# Antibody Fv variants against the RQC P-site tRNA stabilizing factor

The target was the RQC P-site tRNA stabilizing factor from the Terrabacteria group.

Target sequence: MRIDKFLKVTRLVKRRETAKELCEDGDVLLNGKAAKAMSEVNPGDLLTLVLGRHTIVAKILDVRPFANKESAASLYEIVSDTIAERSTPNA

Starting Fv, numbered sequentially along each chain: VH: EVQLVQSGAEVKKPGASVKVSCKASGYTRTNLRIHWVRQAPGQGLEWIGGIRSLFDTAIYRRKFQGRVTMTADTSTSTVYMELSSLRSEDTAVYYCAKQSEQSLGYWGQGTLVTVSS VL: DVQVTQSPSSLSASVGDRVTITCRSSQSTLNIYVYSFLSWYLHKPGKAPQLLIYEASNRASGVPDRFSGSGSGTDFTLTISSLQPEDFATYYCMQRVAPYFTFGQGTKVEIK

Predicted structure:
């Protein structure tokens, strides 16, 4: 499955176009290497996402073409979630 | 194709604020990922911070926390950097740059900000 | 805090010379739990900086093949195989440790 579709199916991002933008902006790693939107993902892969202040490392557990809200989170396991220091906005 | 055009040079007194604009053109995305980098006379490049309109978040280098604010207007594809409580050490050329993957691939022409009494 | 140190701070060279600039970081790019990448930039007075090398070894679009990058972990090298008149500039490495960016102090390449 393409990584941009996986990010949408898991609800890690809301829209597939947003997942493509994350890849183009270098905020998606697959097994420690920068991923393209068309990169293939498999169970056991390590996914890194830079989502605002959060840098999330997740292990892919399963790959399905569809998931509902409850089952989407079962497709991956959060290995770490690092939050950038509260240097963010006074506004 | 991608171009970043910055506002013109500024002369300010110590204690004032400056607001520099960076208008992006030449691509179709509405979400902006822009960083600001400066070079003071005789110094190297220094990353100030970056803004990502997709998440409405800005991240600043610790040294600038509390004095810098970055905002985006996605309708005009423009990012702003405001630096307050200016000091003579803030005299520099300020660049905006678009993040492309892991790096800063596209740069504005620079804006000279001079802080003098 | 990530420390990024370039060597040398400056050098003098002639057209046709091979030039090597090194960059050392306190944060390894091989750590799978730390999102970290290295890039190289060229900067001339009165001009905007220009991306040369991304992800340690990949040339940016339009960059001549005399520019090459190598290294991994904490030690990285920019090489100019045959210096040209337009290559007299200051060179910077930059490490992204998401969400932060850190520049080296720069290496000035001057005409001999």
């Amino acid at each position: 499955m393409r990584i941009d579709k996986f990010l949408k199916v898991t609800r890690l991002v809301k829209r597939r176009e947003t997942a493509k933008e994350l890849c183009e902006d270098g905020d998606v790693l697959l097994n420690g290497k920068a991923a393209k939107a068309m990169s293939e993902v498999n169970p056991g892969d390590l996914l890194t996402l830079v989502l605002g202040r959060h840098t999330i490392v997740a292990k892919i557990l399963d790959v399905r073409p569809f998931a509902n809200k409850e089952s989407a989170a079962s497709l991956y396991e959060i290995v770490s979630d690092t939050i950038a220091e509260r240097s963010t906005p006074n506004a | 194709e991608v171009q970043l055009v910055q506002s013109g040079a500024e002369v300010k007194k110590p204690g004032a604020s400056v607001k520099v604009s960076c208008k992006a053109s030449g691509y179709t995305r509405t979400n902006l990922r822009i960083h600001w980098v400066r070079q003071a006379p005789g110094q190297g490049l220094e990353w100030i911070g970056g803004i990502r309109s997709l998440f409405d978040t800005a991240i600043y280098r610790r040294k600038f926390q509390g004095r810098v604010t970055m905002t985006a207007d996605t309708s005009t594809s423009t990012v702003y950097m405001e630096l307050s409580s200016l000091r003579s050490e803030d005299t520099a050329v300020y660049y905006c740059a678009k993040q492309s993957e892991q790096s800063l691939g596209y740069w504005g022409q620079g804006t000279l900000v001079t802080v003098s009494s | 805090d990530v420390q990024v140190t370039q060597s040398p701070s400056s050098l003098s060279a002639s057209v046709g010379d091979r030039v090597t600039i090194t960059c050392r970081s306190s944060q390894s790019t091989l750590n799978i739990y730390v999102y970290s990448f290295l890039s190289w930039y060229l900067h001339k007075p009165g001009k905007a900086p220009q991306l040369l090398i991304y992800e340690a070894s990949n040339r940016a679009s339009g960059v001549p093949d005399r520019f090459s990058g190598s290294g991994s972990g904490t030690d990285f090298t920019l090489t100019i195989s045959s210096l040209q008149p337009e290559d007299f500039a200051t060179y910077y490495c930059m490490q992204r440790v998401a969400p932060y960016f850190t520049f080296g102090q720069g290496t000035k390449v001057e005409i001999k």

Every structure and binding outcome here was predicted from a modeled interface, not measured.

## Heavy-chain R52Y and light-chain Y35F

With heavy-chain R52Y and light-chain Y35F introduced, predicted affinity rose sharply. In CDR-H2, the arginine had formed a salt bridge with target D27 and a hydrogen bond to the V50 backbone; tyrosine instead lay against target V50 and G52. In CDR-L1, removing the hydroxyl cost a hydrogen bond to target G26, but the ring spread its contacts from target L29 and V50 onto G26, D27, V28 and T48. Better burial of nonpolar surface probably outweighed the lost polar bonds, though neither substitution was tested alone. Both were carried forward.

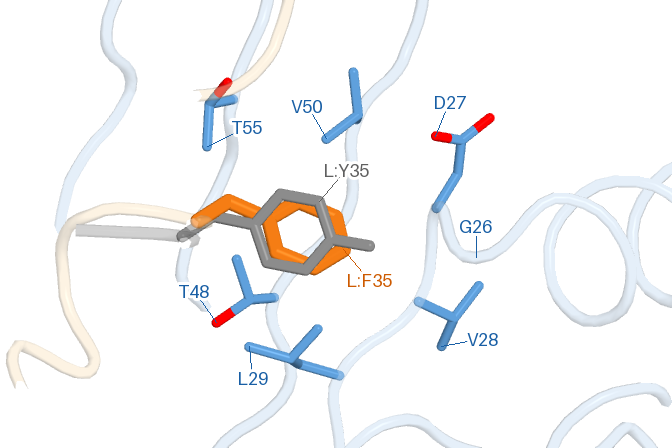
Light-chain Y35F, old side chain gray and new orange, with target G26 to L29, T48, V50 and T55 in blue. Here and below, any dashes link polar atoms that lie close in one sampled model; only those that persist from model to model count as bonds in the text.

## Heavy-chain E101G and light-chain A98E

Introduced together, heavy-chain E101G and light-chain A98E compromised predicted affinity. The new CDR-L3 glutamate still touched target V50, as alanine had, but brought a probably repulsive charge close to target D27. Glycine in CDR-H3 retained the backbone hydrogen bond with target E24, while heavy-chain T30 and N31 lost their bonds to target E21. The pair was dropped.

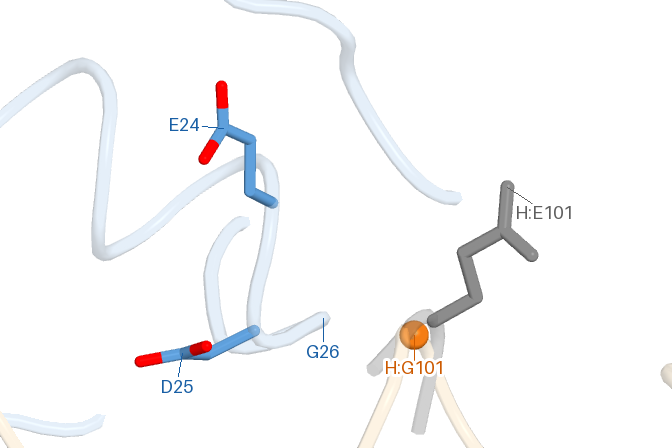
Heavy-chain E101G beside target E24, D25 and G26.

## Light-chain F35R and A98W

Engineered into the best design so far, light-chain F35R and A98W greatly loosened predicted binding, and neither was kept. The Fv could not be placed reliably on the target, so any explanation rests on the earlier contacts. Arginine would have put a charge into the largely nonpolar site around target L29 and V50, and tryptophan may have been too bulky where alanine had met V50.

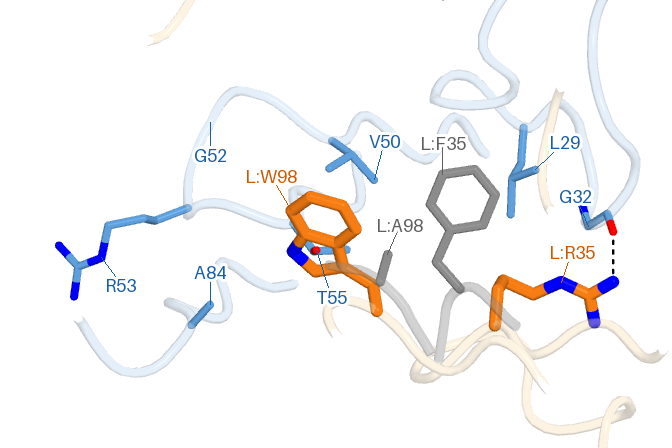
Light-chain F35R and A98W with target residues including L29, V50 and T55.

## Light-chain Y33N and Y100R

Following light-chain Y33N and Y100R, the target was predicted to be bound far worse than by the best design so far. Light-chain Y33 had rested on target V57, whereas asparagine found no lasting partner. In CDR-L3, Y100 had lain along target S87, T88 and P89 and hydrogen-bonded to the E85 and S87 backbone; arginine only grazed E85. Losing either aromatic surface could have been costly, and both tyrosines stayed.

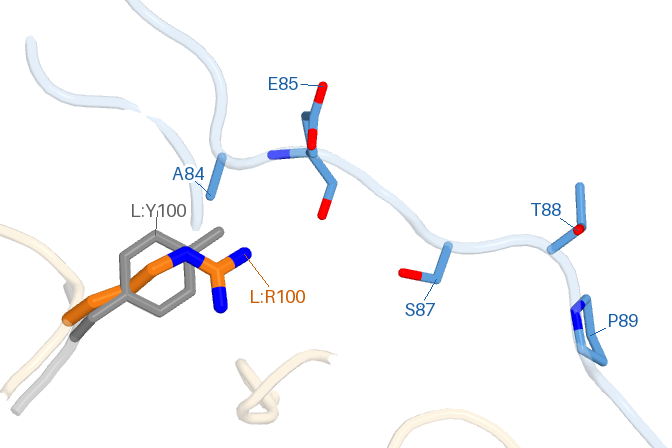
Light-chain Y100R beside target A84, E85, S87, T88 and P89.

## Heavy-chain R29E and R33H

Under heavy-chain R29E and R33H, predicted binding was essentially preserved. These CDR-H1 arginines had formed salt bridges, R29 with target E24 and D25, and R33 with target D27. Glutamate made no stable contact, while histidine stayed against target D25 and hydrogen-bonded to it. New packing from heavy-chain Y52 and L54 onto target L22 and T18 may have helped offset the lost charge pairs. Offering no gain, the variant was set aside.

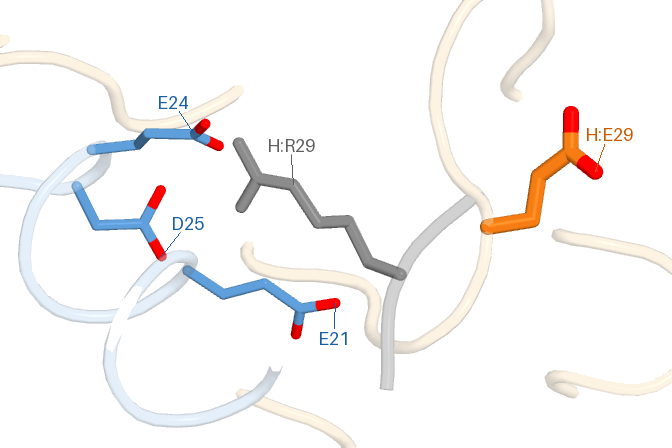
Heavy-chain R29E with target E21, E24 and D25.

## Heavy-chain Q99L and light-chain F35W

In the prediction, heavy-chain Q99L with light-chain F35W made binding much weaker. Glutamine in CDR-H3 had hydrogen-bonded to target D27 and the D25 backbone, whereas leucine could only lean on D25. Tryptophan touched target L29 and K33, giving up most of the phenylalanine's footprint, perhaps because the larger ring did not fit. Neither substitution was retained.

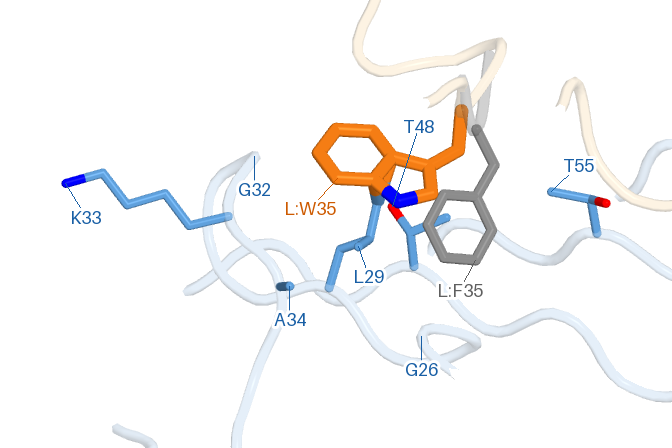
Light-chain F35W among target residues including G26, L29, K33 and T48.

## Heavy-chain E101G and light-chain F35P

With heavy-chain E101G and light-chain F35P introduced, computed affinity fell. Proline reached only target L29 and G32, apparently a poor replacement for a broad, flat ring. Glycine again kept the backbone bond with target E24, but the Fv shifted, and heavy-chain Q99 and Q102 lost hydrogen bonds to target D27 and D25, respectively. The best design so far was unchanged.

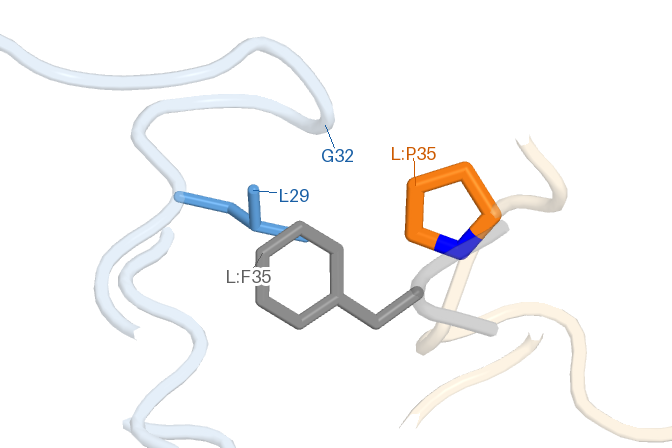
Light-chain F35P near target L29 and G32, with the previous binder superposed on the new pose.

## Heavy-chain K98D and light-chain Y33D

Introduced into the binder, heavy-chain K98D and light-chain Y33D severely compromised predicted affinity and were discarded. No dependable arrangement of the complex emerged. The CDR-H3 lysine had paired with target D25, so reversing its charge probably turned attraction into repulsion. Aspartate also seemed ill suited to replace the tyrosine against hydrophobic target V57.

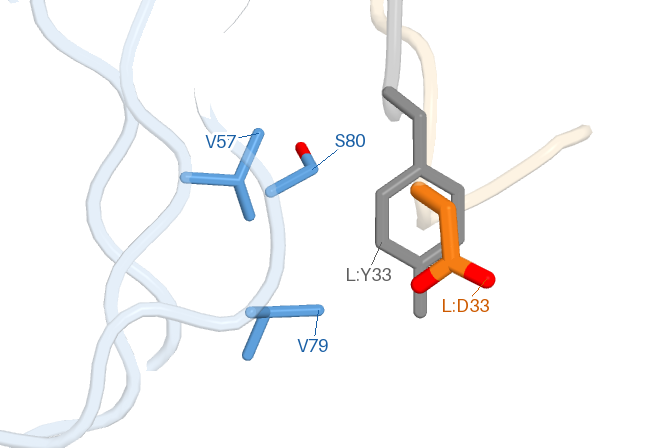
Light-chain Y33D with target V57, V79 and S80.

## Heavy-chain A58E and light-chain Y100F

Built into the best design so far, heavy-chain A58E and light-chain Y100F loosened modeled binding. Heavy-chain position 58 went from brushing target R86 to bonding with it through the backbone. Phenylalanine kept the packing along target S87 to P89 but lost the hydrogen bonds to the E85 and S87 backbone, suggesting that the tyrosine hydroxyl mattered. However, heavy-chain T30 and N31 also lost their bonds to target E21, leaving the cause uncertain. The pair was dropped.

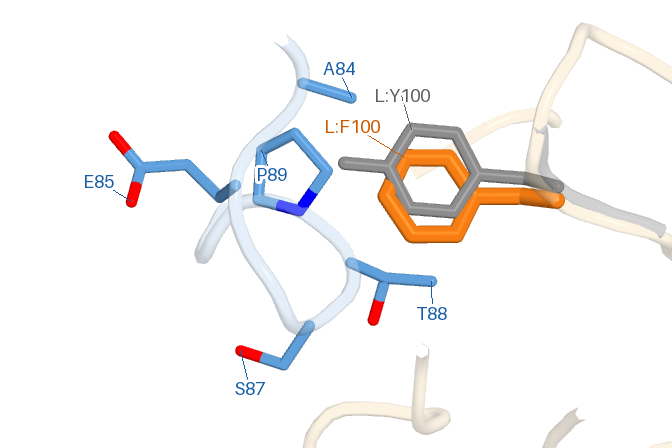
Light-chain Y100F alongside target A84, E85 and S87 to P89.

## Heavy-chain Y52T and E101G

Following heavy-chain Y52T and E101G, the target was expected to be bound far less well. Threonine lost the tyrosine's contact with target V50 and G52, and this time glycine lost the backbone bond with target E24. The Fv moved, and heavy-chain K98, Q99 and Q102 gave up polar links to target D25 and D27. That wider disengagement of CDR-H3 plausibly explained the size of the drop. Neither substitution went forward.

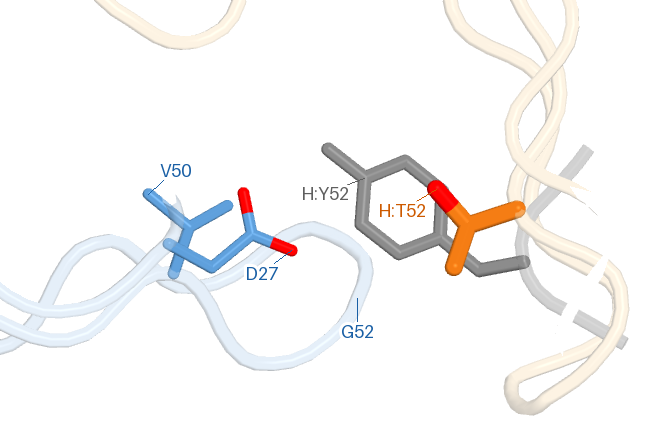
Heavy-chain Y52T near target D27, V50 and G52.

## Heavy-chain Y52S and light-chain P99V

Under heavy-chain Y52S and light-chain P99V, predicted binding improved. Serine, like threonine, gave up the contact with target V50 and G52, so the aromatic ring was evidently dispensable in this setting. In CDR-L3, proline had touched target A84, whereas valine settled against target V50, and light-chain F35 additionally reached target L49. Closer hydrophobic packing along this strand may have supplied the gain, although the two effects could not be separated. This variant became the best design so far.

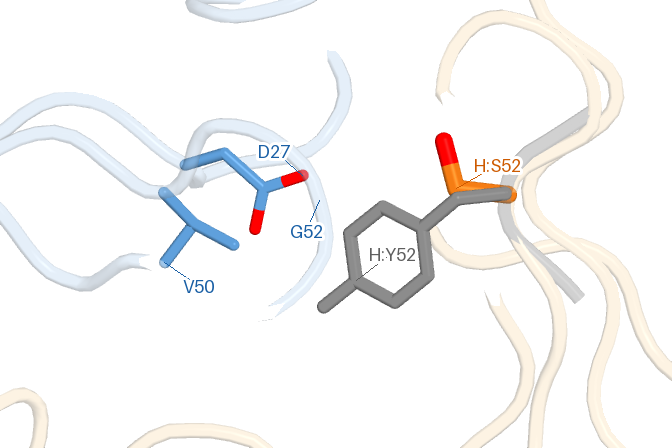
Heavy-chain Y52S near target D27, V50 and G52.

## Heavy-chain F55T and light-chain Q27D

In the model, heavy-chain F55T and light-chain Q27D made binding weaker. The CDR-H2 phenylalanine had covered target L51 and G52, while the smaller threonine reached only G52. Light-chain position 27 had no persistent target contact before or after, which made the lost ring the likelier cause. Light-chain F35 also slipped off target V28, L49 and T55. The variant was not kept.

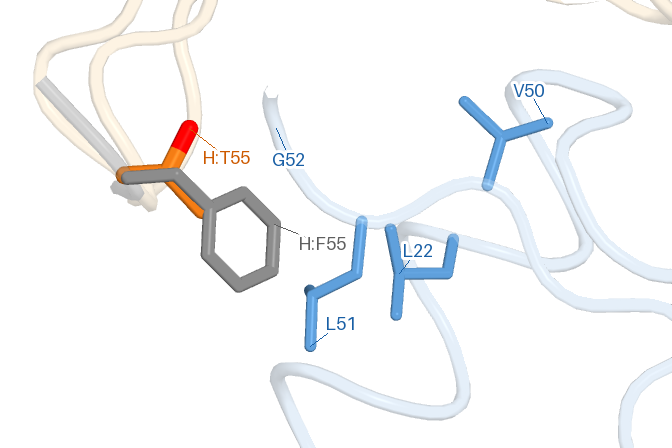
Heavy-chain F55T with target L22, V50, L51 and G52.

## Heavy-chain F55S and T57I

With heavy-chain F55S and T57I introduced, predicted affinity fell. Serine let go of target L51 and G52, and isoleucine merely reproduced the threonine's contacts with target G52 and R53. Light-chain F35 again lost target V28 and L49. This second decline with a small polar residue at heavy-chain position 55 strengthened the case for a large hydrophobic one. Both substitutions were left behind.

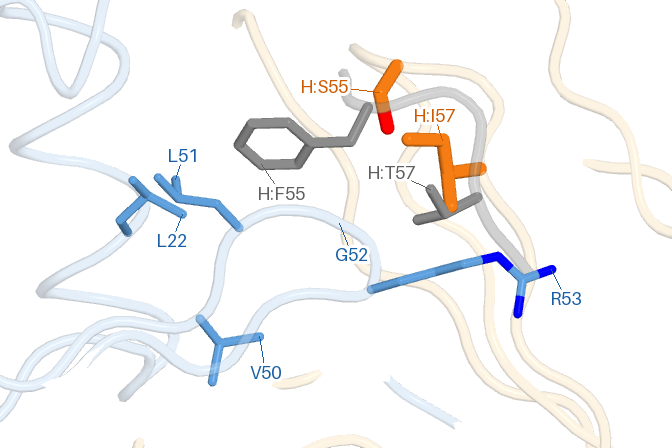
Heavy-chain F55S and T57I beside target L22 and V50 to R53.

## Heavy-chain T30M and light-chain V99S

Introduced together, heavy-chain T30M and light-chain V99S roughly conserved computed affinity. Methionine in CDR-H1 exchanged a side-chain hydrogen bond to target E21 for packing against R15 and E21, keeping the backbone bond. Serine only skimmed target V50, where valine had sat firmly. Gains elsewhere, including a backbone bond between heavy-chain E101 and target D25, may have balanced the losses. The best design so far stood.

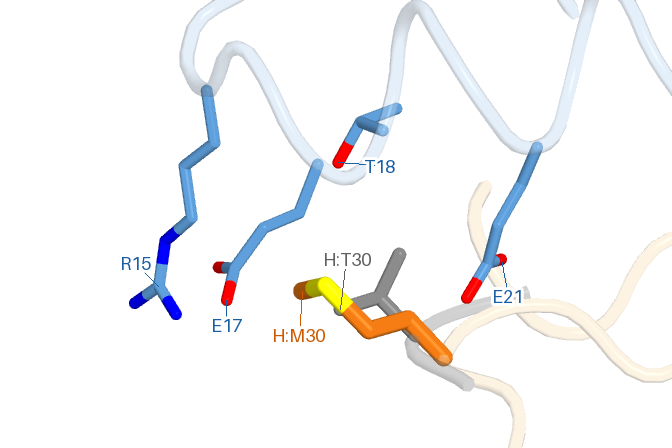
Heavy-chain T30M with target R15, E17, T18 and E21.

## Heavy-chain R29Y and E101T

Engineered into the best design so far, heavy-chain R29Y and E101T tightened predicted binding. Tyrosine stayed against target E21 but gave up the arginine's salt bridges with E21, E24 and D25. Threonine kept the backbone bond with target E24 and added one with D25, while heavy-chain T30 gained packing against target E17 and E21. Removing a negative charge from CDR-H3 may have eased its approach to this acidic helix, though the tyrosine could also have contributed. Both substitutions were carried forward.

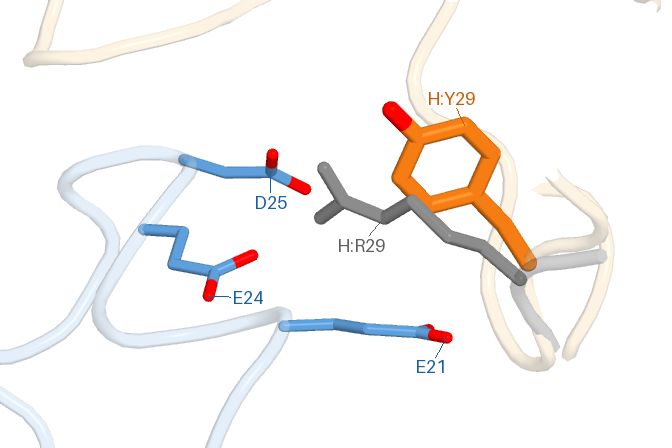
Heavy-chain R29Y beside target E21, E24 and D25.

## Heavy-chain S100D and light-chain Y33R

Following heavy-chain S100D and light-chain Y33R, the target was predicted to be bound far more weakly. The tyrosine had nestled against target L46 and V57, a hydrophobic patch that arginine scarcely engaged. Aspartate, like the serine before it, sat at the fringe of target E24 and D25, where its charge was probably unwelcome, and neighboring heavy-chain T101 lost its bond with target D25. The pair was discarded.

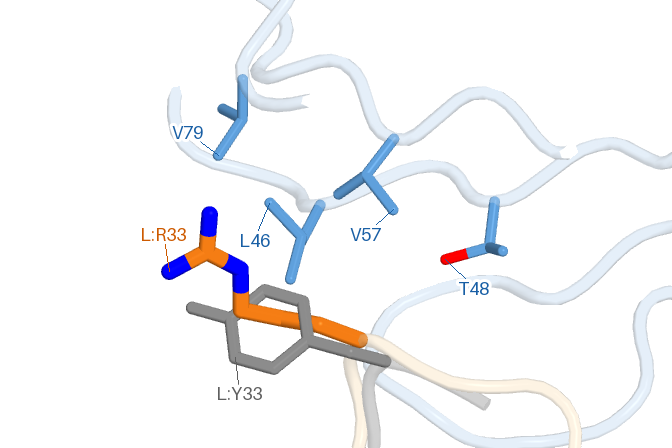
Light-chain Y33R with target L46, T48, V57 and V79.

## Heavy-chain T30Y and K98H

Under heavy-chain T30Y and K98H, modeled binding was severely impaired. Tyrosine traded the threonine's side-chain hydrogen bonds to target T18 and E21 for bonding and packing with R15. Histidine, shorter than lysine and mostly neutral, lost the salt bridge to target D25. Alongside the K98D variant, this suggested that the bridge was important, though neither variant isolated it. These substitutions were not retained.

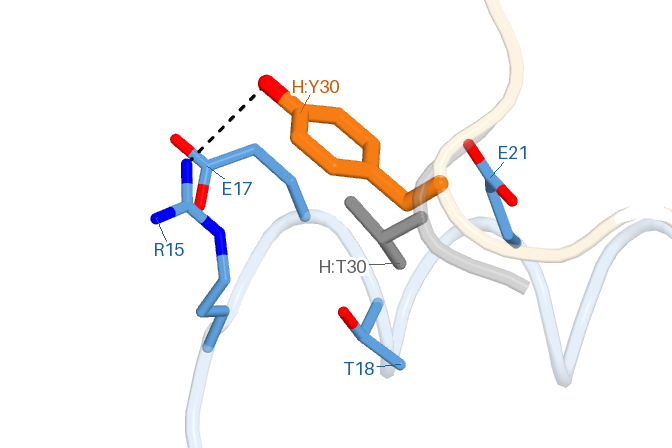
Heavy-chain T30Y with target R15, E17, T18 and E21.

## The final design and what the predictions favored

The best design overall carried heavy-chain R29Y, R52S and E101T with light-chain Y35F and P99V, and was predicted to bind far better than the starting Fv.

Final sequence: VH: EVQLVQSGAEVKKPGASVKVSCKASGYTYTNLRIHWVRQAPGQGLEWIGGISSLFDTAIYRRKFQGRVTMTADTSTSTVYMELSSLRSEDTAVYYCAKQSTQSLGYWGQGTLVTVSS VL: DVQVTQSPSSLSASVGDRVTITCRSSQSTLNIYVFSFLSWYLHKPGKAPQLLIYEASNRASGVPDRFSGSGSGTDFTLTISSLQPEDFATYYCMQRVAVYFTFGQGTKVEIK

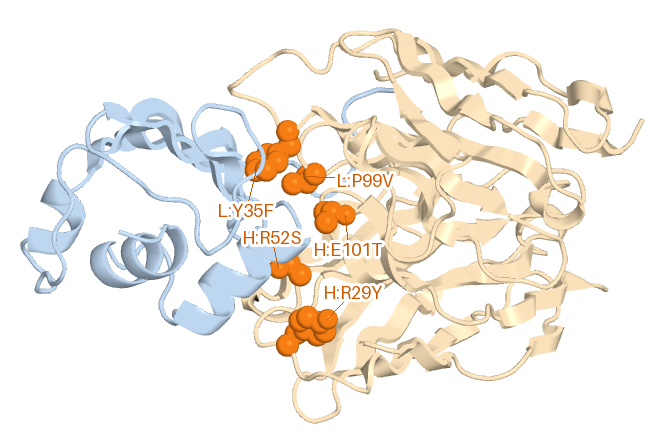
The final complex, with the target pale blue, the binder pale orange and side chains that differ from the start as orange spheres.

On the target's strands, the predictions favored hydrophobic side chains of the appropriate size. Light-chain F35 lay across target L29, T48 and V50, light-chain Y33 covered target L46 and V57, and heavy-chain F55 met target L51. Light-chain V99 added packing against target V50 but appeared more replaceable. Along the target's E85 to P89 loop, light-chain Y100 seemed to need both ring and hydroxyl.

Around acidic target E21 to D27, the favored arrangement was a positive heavy-chain K98, a hydrogen-bonding Q99, and backbone bonds from heavy-chain T101 and Q102. Heavy-chain R33 and light-chain R96 paired with target D27, but not every salt bridge was needed, since heavy-chain positions 29 and 52 did well without arginine.

Because substitutions came in pairs, these preferences remained inferences. The predictions argued against new acidic residues near target E24 to D27, charged or small polar replacements for light-chain Y33 and heavy-chain F55, and tryptophan, proline or arginine in place of light-chain F35.